Student: The target is a maltose acetyltransferase domain-containing protein from Eubacteriales, possibly just one domain of it: MNTLDIMKHPAAYVSGYENTPTEEQNRAKQLCWEYNRTAPNEQEKRRSILQTLLGTCSPMTGIEPDFHCDYGFNIHTHGLAVINYNCVILDTSPVNIDVSR

The starting binder is an antibody Fv: VH: DVQLVESGGGLVQPGGSLRLSCTVSGIDIYYYAMTWVRQAPGKGLEYIGYIRLYRSPSYADSVKGRFTISKDTSKNTVYLQMNSLRAEDTAVYYCARIGNDIYYADLWGQGTLVTVSS VL: DIQMTQSPSTLSASVGDRVTITCQSSQNLDDDNYLSWYQQKPGKAPKLLIYWADNLQSGVPSRFSGSGSGTEFTLTISSLQPDDFATYYCAGGYRNFPTTFGQGTKLEIK

Co-folded model of the target and the binder:
């Protein structure tokens, strides 16, 4: 079982991805880098980056830069999700975040 | 206000080609995934494909190899290149914005009609 | 691909009625609930009503609600209004799968 097969495993819910794990990690690094360079008043840009980075991004998701993750697509936020400064999420498997901070 | 406007539809013969455009105003589409959805006369909605930042476009099996989605962010525009057109491709073609990496289309254009007929 | 099956195909109802439309997926959408509902009137584009199975889109009247998980989902209109006569579609997806629409349910005035 190669890395893509592991990521397509039902528990990981990665079926349908055509990119290698390295390509998906590079995507996440690029988006996080862009996110971490946004100004505090660029809220629409921040939201658009999170919506494309995260697997599920609730309307009330807030993340304080700096933020880092392995893939992004395994991160699911629900309801009022607040993630504080300097958080790192190693989302090799699904991570669900809800109303708790 | 946000608007998505499709254009480029028309009458085309089988085997022909056509390029549709979806011009977006009121929001920057740079980071957002964009999708095309079609509806044959009297029929339901059919997903065609979508384009996401830093990933290859994805396509429904019915159009794979014949249709290509591209995005020109400098013009805030999404394209659908349709080649080897068939009668069953006759439909209204909608563009839409996908709200996040998981599909749900929260902003829709009004559509453009493509008729494939001899 | 995920297949989405809606029922009923056509529903006749009167203003003030409570109506439900069901959608079944060929695959378990699990706790992620990547199921959305759309309303479409003749000659118009679809309009998003519900996302993630039970989240009401901004600007949609509160008489619309969604529920369900796994393989079975419902759209409910608690008190039907004249503006609600339309065709309704569910759409299901799983992570980065292309989304599949149900066949549609036409809601007609009785």

Where does it sit?

Tutor: Across target helices bearing Glu24, Arg27, Glu34 and Gln51, and loops bearing Tyr17, Gly55 and Phe73. H: and L: mark the binder's heavy and light chains, each numbered sequentially. All structures and binding outcomes here are computational estimates, with nothing measured. The reference is the best design so far, initially the starting one.

Student: Take tyrosine in place of L:Asp32, which grazes target His76, and glutamate in place of L:Tyr94, which has no steady contact. Is binding preserved?

Tutor: No, predicted binding is greatly reduced. The model finds no convincing pose, and the sparse original contacts don't explain why.

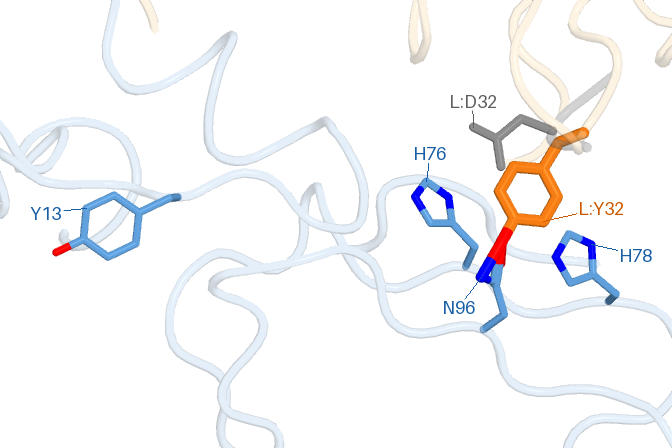
Tyrosine in place of L:Asp32 near target Tyr13, His76 and His78, with the old side chain gray, the new one orange and target residues blue. Each close-up shows one of several predicted models, with close polar atoms joined by dashes; the text goes by what most predictions agree on, which may be fewer bonds.

Student: Does aspartate in place of H:Ser58, which makes no lasting contact, retain, exceed or fall short of the reference's binding?

Tutor: It is predicted to fall far short. Its placement becomes uncertain, for no reason visible in the contacts.

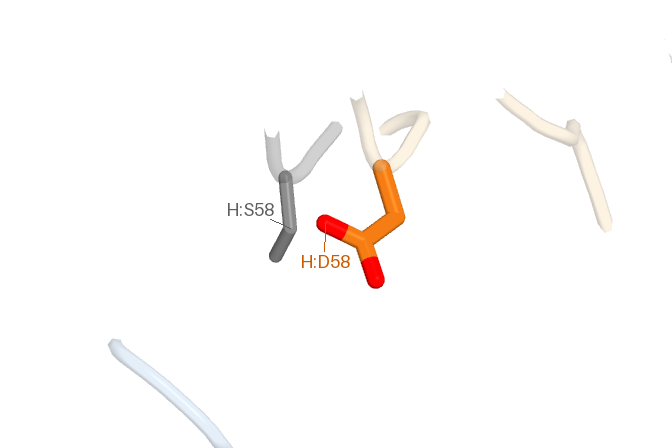
Aspartate in place of H:Ser58, with no target residue close enough to draw.

Student: H:Ile102 brushes target Gly55. Tighter or looser with threonine in its place?

Tutor: Much looser, in the prediction, with no reliable pose. So faint a contact hardly accounts for that.

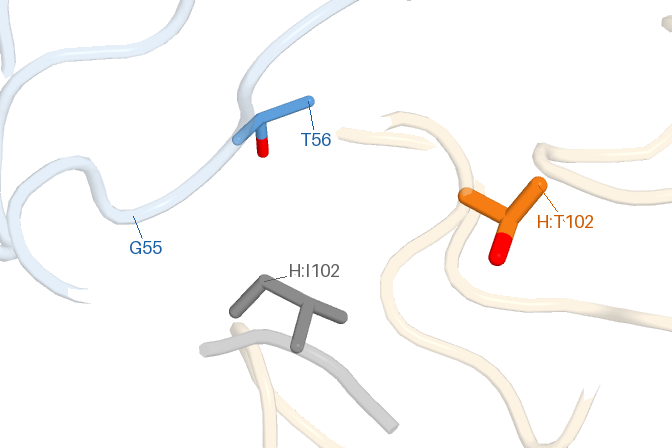
Threonine in place of H:Ile102, laid onto the reference pose beside target Gly55 and Thr56.

Student: H:Tyr31 lies against target Leu31, Glu34, Lys45, Ser48 and Ile49, hydrogen-bonding to Glu34 and, through backbone, Thr52. H:Arg55 and H:Asp101 form salt bridges with target Glu24 and Arg27 respectively. Would histidine, tyrosine and tryptophan in their places, in that order, compromise the hold?

Tutor: Yes, severely, the model suggests; it cannot place this design with confidence. Losing two charge pairs and altering a well-packed ring could each hurt, but their effects aren't separable.

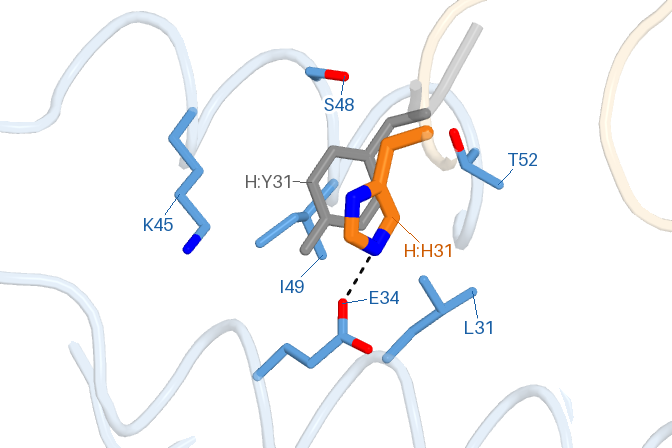
Histidine in place of H:Tyr31 among target Leu31, Glu34, Lys45, Ser48, Ile49 and Thr52.

Student: Any penalty from just phenylalanine in place of H:Tyr31, the ring bonded to target Glu34?

Tutor: Yes, a large predicted penalty, and no dependable pose. Phenylalanine lacks only the hydroxyl, so the hydrogen bond to Glu34 probably matters.

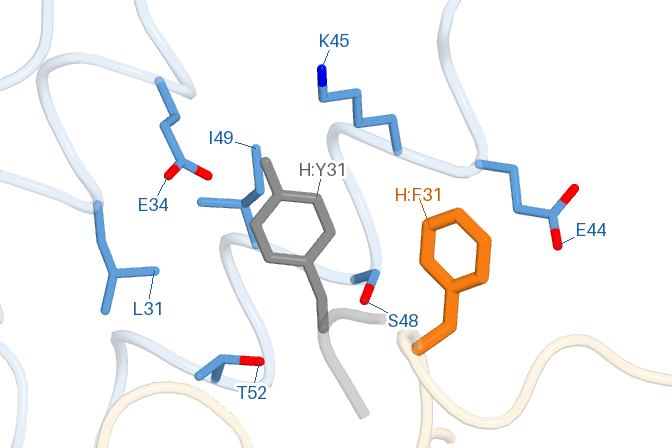
Phenylalanine in place of H:Tyr31 near target Leu31, Glu34, Lys45 and Ile49.

Student: H:Tyr32 rests on target Ser48 and hydrogen-bonds to Glu44 and Gln51. Is arginine in its place bad news, paired with aspartate in place of the noncontacting H:Ser58?

Tutor: No, good news: predicted binding rises, and this becomes the reference. H:Arg32 keeps the Ser48 and Gln51 contacts, while H:Asp58 has none. The pose shifts, letting H:Leu53's backbone bond to target Arg27 and H:Asn100 meet target Thr56 and Cys57. Since the aspartate alone fares badly, the arginine seems to make the difference, perhaps through that repositioning.

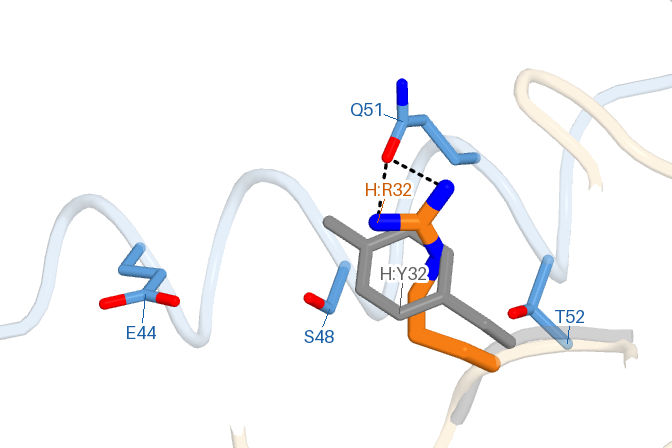
Arginine in place of H:Tyr32 near target Glu44, Ser48, Gln51 and Thr52.

Student: L:Asn96 now touches target Tyr17 and Phe73, and L:Phe97 covers target Ser15 and Gly16. Is binding preserved with tyrosine in place of the asparagine and valine in place of the phenylalanine?

Tutor: No, computed binding drops sharply. L:Tyr96 meets target Val14 instead, L:Val97 loses touch, and H:Asn100 loses hydrogen bonds to the target backbone. Reshaping this light-chain loop apparently unsettles the heavy chain too.

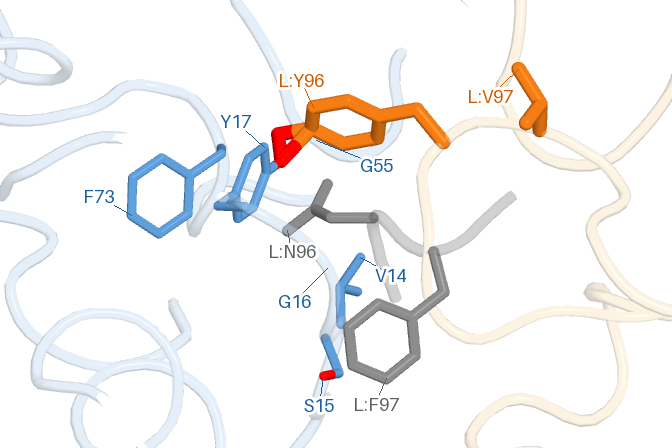
Tyrosine in place of L:Asn96 and valine in place of L:Phe97 near target Val14, Ser15, Gly16, Tyr17 and Phe73.

Student: L:Trp52 lies along target Thr56, Cys57 and Ser58. Does histidine in its place match, exceed or trail the reference?

Tutor: It trails far behind in predicted binding. Histidine holds no steady contact, and H:Gly99 and H:Asn100 lose their bonds to target Gln51. The smaller, more polar ring probably cannot cover the same surface.

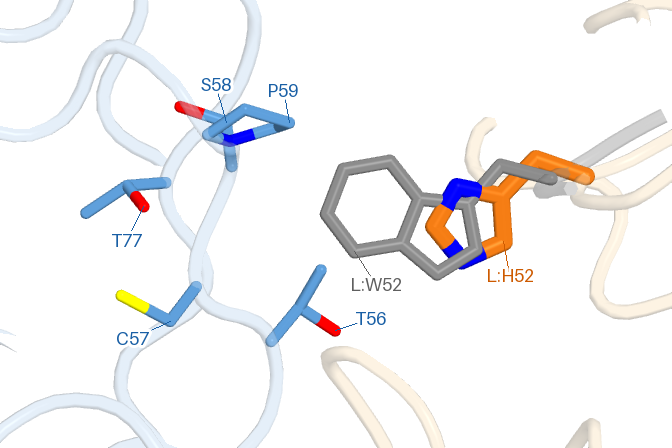
Histidine in place of L:Trp52 near target Thr56, Cys57 and Ser58.

Student: H:Gly99 and H:Asp101 make backbone bonds to target Gln51, the aspartate also bonds to target Tyr17, and H:Ile102 is now out of contact. Tighter or looser with leucine in place of H:Gly99, asparagine in place of H:Asp101 and threonine in place of H:Ile102?

Tutor: Tighter, as modelled, so all three enter the reference. H:Leu99 makes no steady contact. H:Asn101 nestles against target Thr52, Leu53 and Phe73 and bonds to the backbone of Gln51, Leu53 and Leu54, while H:Thr102 meets target Gly55. An amide can donate hydrogen bonds to backbone carbonyls, as aspartate cannot, which may help, though no mutation earns sole credit. The threonine alone hurts the starting design, so context matters.

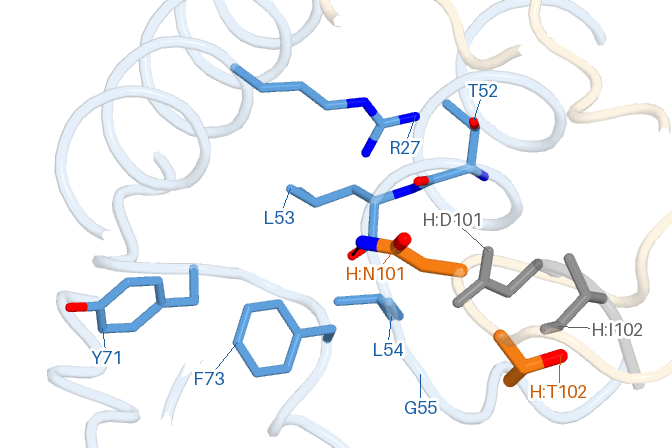
Asparagine in place of H:Asp101 and threonine in place of H:Ile102 near target Thr52, Leu53, Leu54, Gly55 and Phe73.

Student: Consider aspartate in place of that closely fitted H:Asn101, glycine in place of the noncontacting H:Ala33, and serine in place of L:Arg95, which leans on target Phe73. Would they compromise the hold?

Tutor: Yes, the expected hold is far weaker. H:Asp101 gains a salt bridge to target Arg27 but lacks the asparagine's packing and its bond to Leu53. Neither the serine nor the glycine engages the target. A snug neutral fit may be worth more than a charge pair, but three mutations blur the cause.

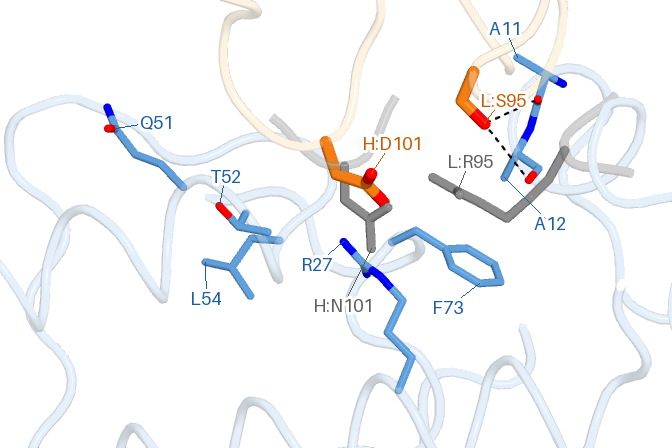
Aspartate in place of H:Asn101 and serine in place of L:Arg95 near target Arg27, Gln51, Thr52, Leu54 and Phe73.

Student: L:Phe97 now only skims target Asp5. Any penalty from proline in its place?

Tutor: Yes, a clear predicted penalty. Proline has no lasting contact, and the shifted pose costs L:Trp52 a hydrogen bond to target Thr56. Its rigid backbone may distort the loop.

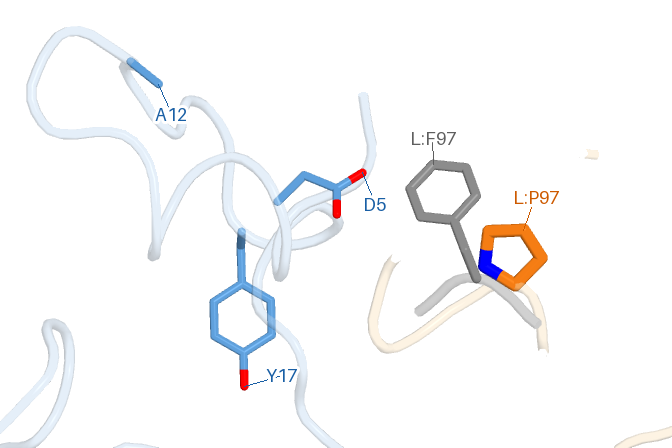
Proline in place of L:Phe97 near target Asp5, Ala12 and Tyr17.

Student: Neither L:Asp32 nor L:Tyr94 steadily touches the target in this reference. Is it bad news to put phenylalanine in place of the first and glutamine in place of the second?

Tutor: It's neutral news: predicted binding is about the same, and the reference stays. L:Phe32 settles against target Phe73 and Asn74, while L:Gln94 stays clear. Added contact need not bring a gain.

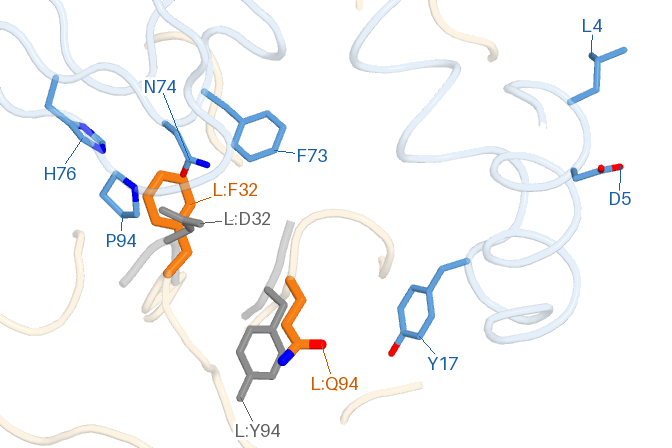
Phenylalanine in place of L:Asp32 and glutamine in place of L:Tyr94 near target Tyr17, Phe73, Asn74 and His76.

Student: H:Arg52 forms a salt bridge with target Glu24 but sits near the like-charged target Arg27. Is binding preserved with tryptophan in its place?

Tutor: Preserved and improved, by prediction, giving a new reference. The tryptophan only grazes Arg27, but the pose adjusts: H:Ser56 hydrogen-bonds to target Glu23, and H:Asn100 to the backbone of target Gly55. Relief from repulsion and these new bonds plausibly outweigh the lost bridge.

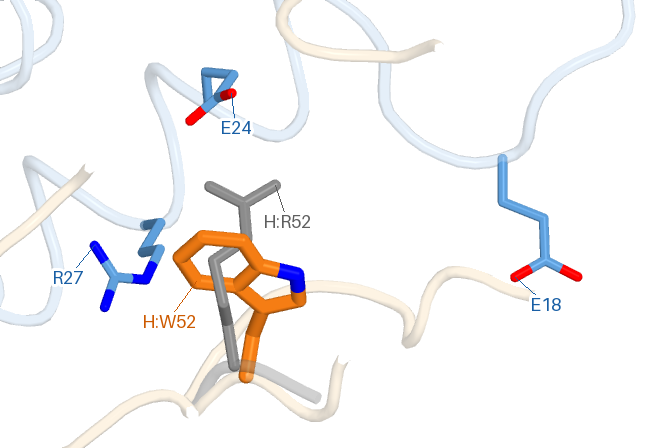
Tryptophan in place of H:Arg52 near target Glu18, Glu24 and Arg27.

Student: L:Tyr94 now rests on target Ala12. Does asparagine in its place retain, exceed or fall short of the reference's binding?

Tutor: It roughly retains it in the model, so the tyrosine stays. The Ala12 contact goes, as does H:Asn101's with target Thr52, suggesting neither is essential here.

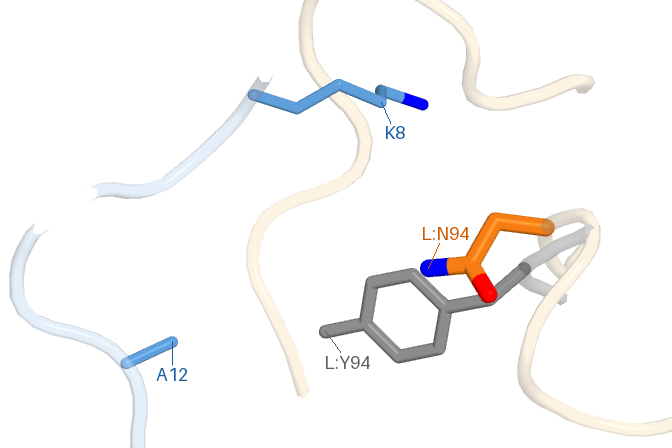
Asparagine in place of L:Tyr94 near target Lys8 and Ala12.

Student: H:Asp28 has no stable target contact. Tighter or looser with serine in its place?

Tutor: Much looser, computationally. Serine makes no contact either, yet the pose moves, parting H:Asn101 from target Thr52 and H:Thr102 from target Gly55. The effect seems indirect, perhaps through loop shape.

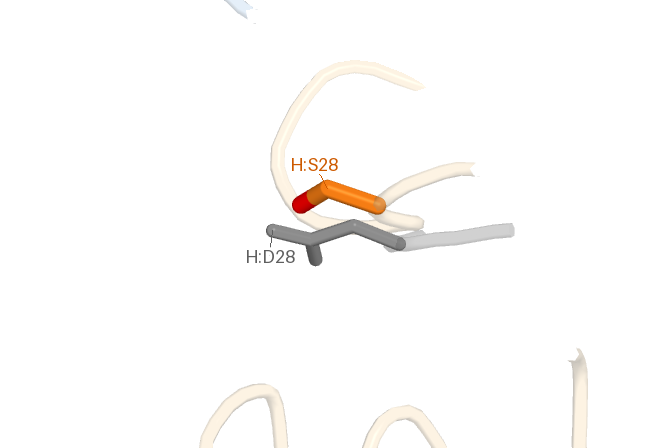
Serine in place of H:Asp28, with no target residue near enough to draw.

Student: H:Tyr31 still bonds to target Glu34, H:Pro57 brushes target Glu18, and L:Asn96 touches target Tyr17. Would aspartate, tyrosine and leucine in their respective places compromise the hold?

Tutor: Yes, the predicted loss is large, with no trustworthy pose. Aspartate would remove the ring and put a negative charge near Glu34, although the other mutations may contribute.

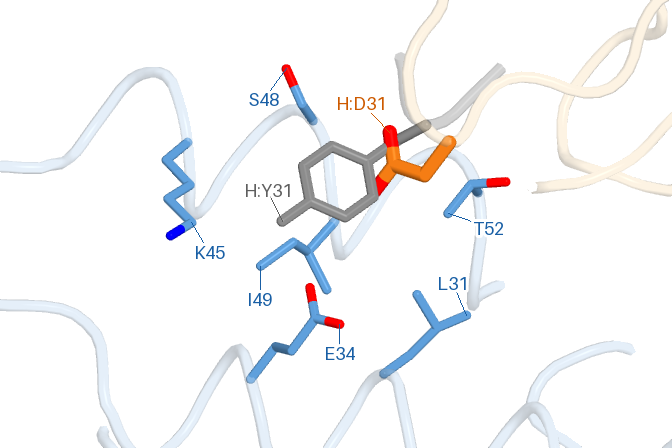
Aspartate in place of H:Tyr31, laid onto the reference pose near target Leu31, Glu34, Lys45 and Ile49.

Student: Which design is best overall?

Tutor: The one carrying H:Arg32, H:Trp52, H:Asp58, H:Leu99, H:Asn101 and H:Thr102, with the light chain unchanged. Its interface is confidently modelled, and its predicted binding far exceeds the start's: VH: DVQLVESGGGLVQPGGSLRLSCTVSGIDIYYRAMTWVRQAPGKGLEYIGYIWLYRSPDYADSVKGRFTISKDTSKNTVYLQMNSLRAEDTAVYYCARILNNTYYADLWGQGTLVTVSS VL: DIQMTQSPSTLSASVGDRVTITCQSSQNLDDDNYLSWYQQKPGKAPKLLIYWADNLQSGVPSRFSGSGSGTEFTLTISSLQPDDFATYYCAGGYRNFPTTFGQGTKLEIK

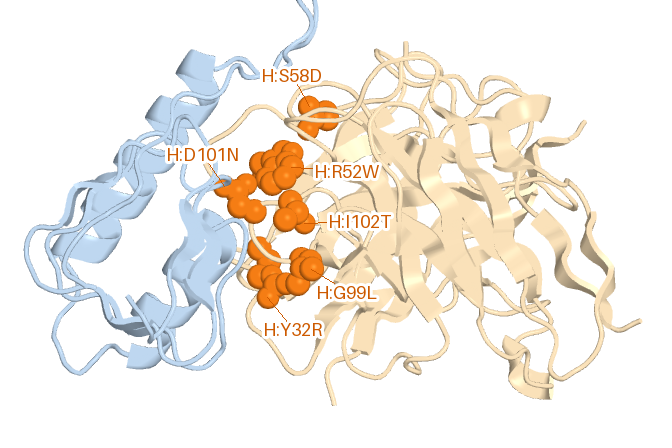
The whole final complex, target pale blue and binder pale orange, with side chains that differ from the start as orange spheres.

Student: So what does this target want from a binder?

Tutor: The predictions favor tyrosine at H:31, with its ring between the target helices and its hydroxyl available to target Glu34, which H:Tyr54 also bonds. They favor a neutral residue, here tryptophan, at H:52 near target Arg27, while H:Arg55 and L:Arg95 pair with target Glu24 and H:Ser56 bonds to Glu23. Small, uncharged polar side chains at H:100 to H:102 suit the target backbone from Leu53 to Gly55. On the light chain, a large ring is preferred at L:52, and L:Asn96 supplies contact with target Tyr17, whereas L:94 tolerates a neutral amide.

They disfavor removing H:Tyr31's hydroxyl, shrinking L:Trp52 to histidine, putting proline at L:97, and assuming that a residue without contacts, such as H:Asp28, is free to change.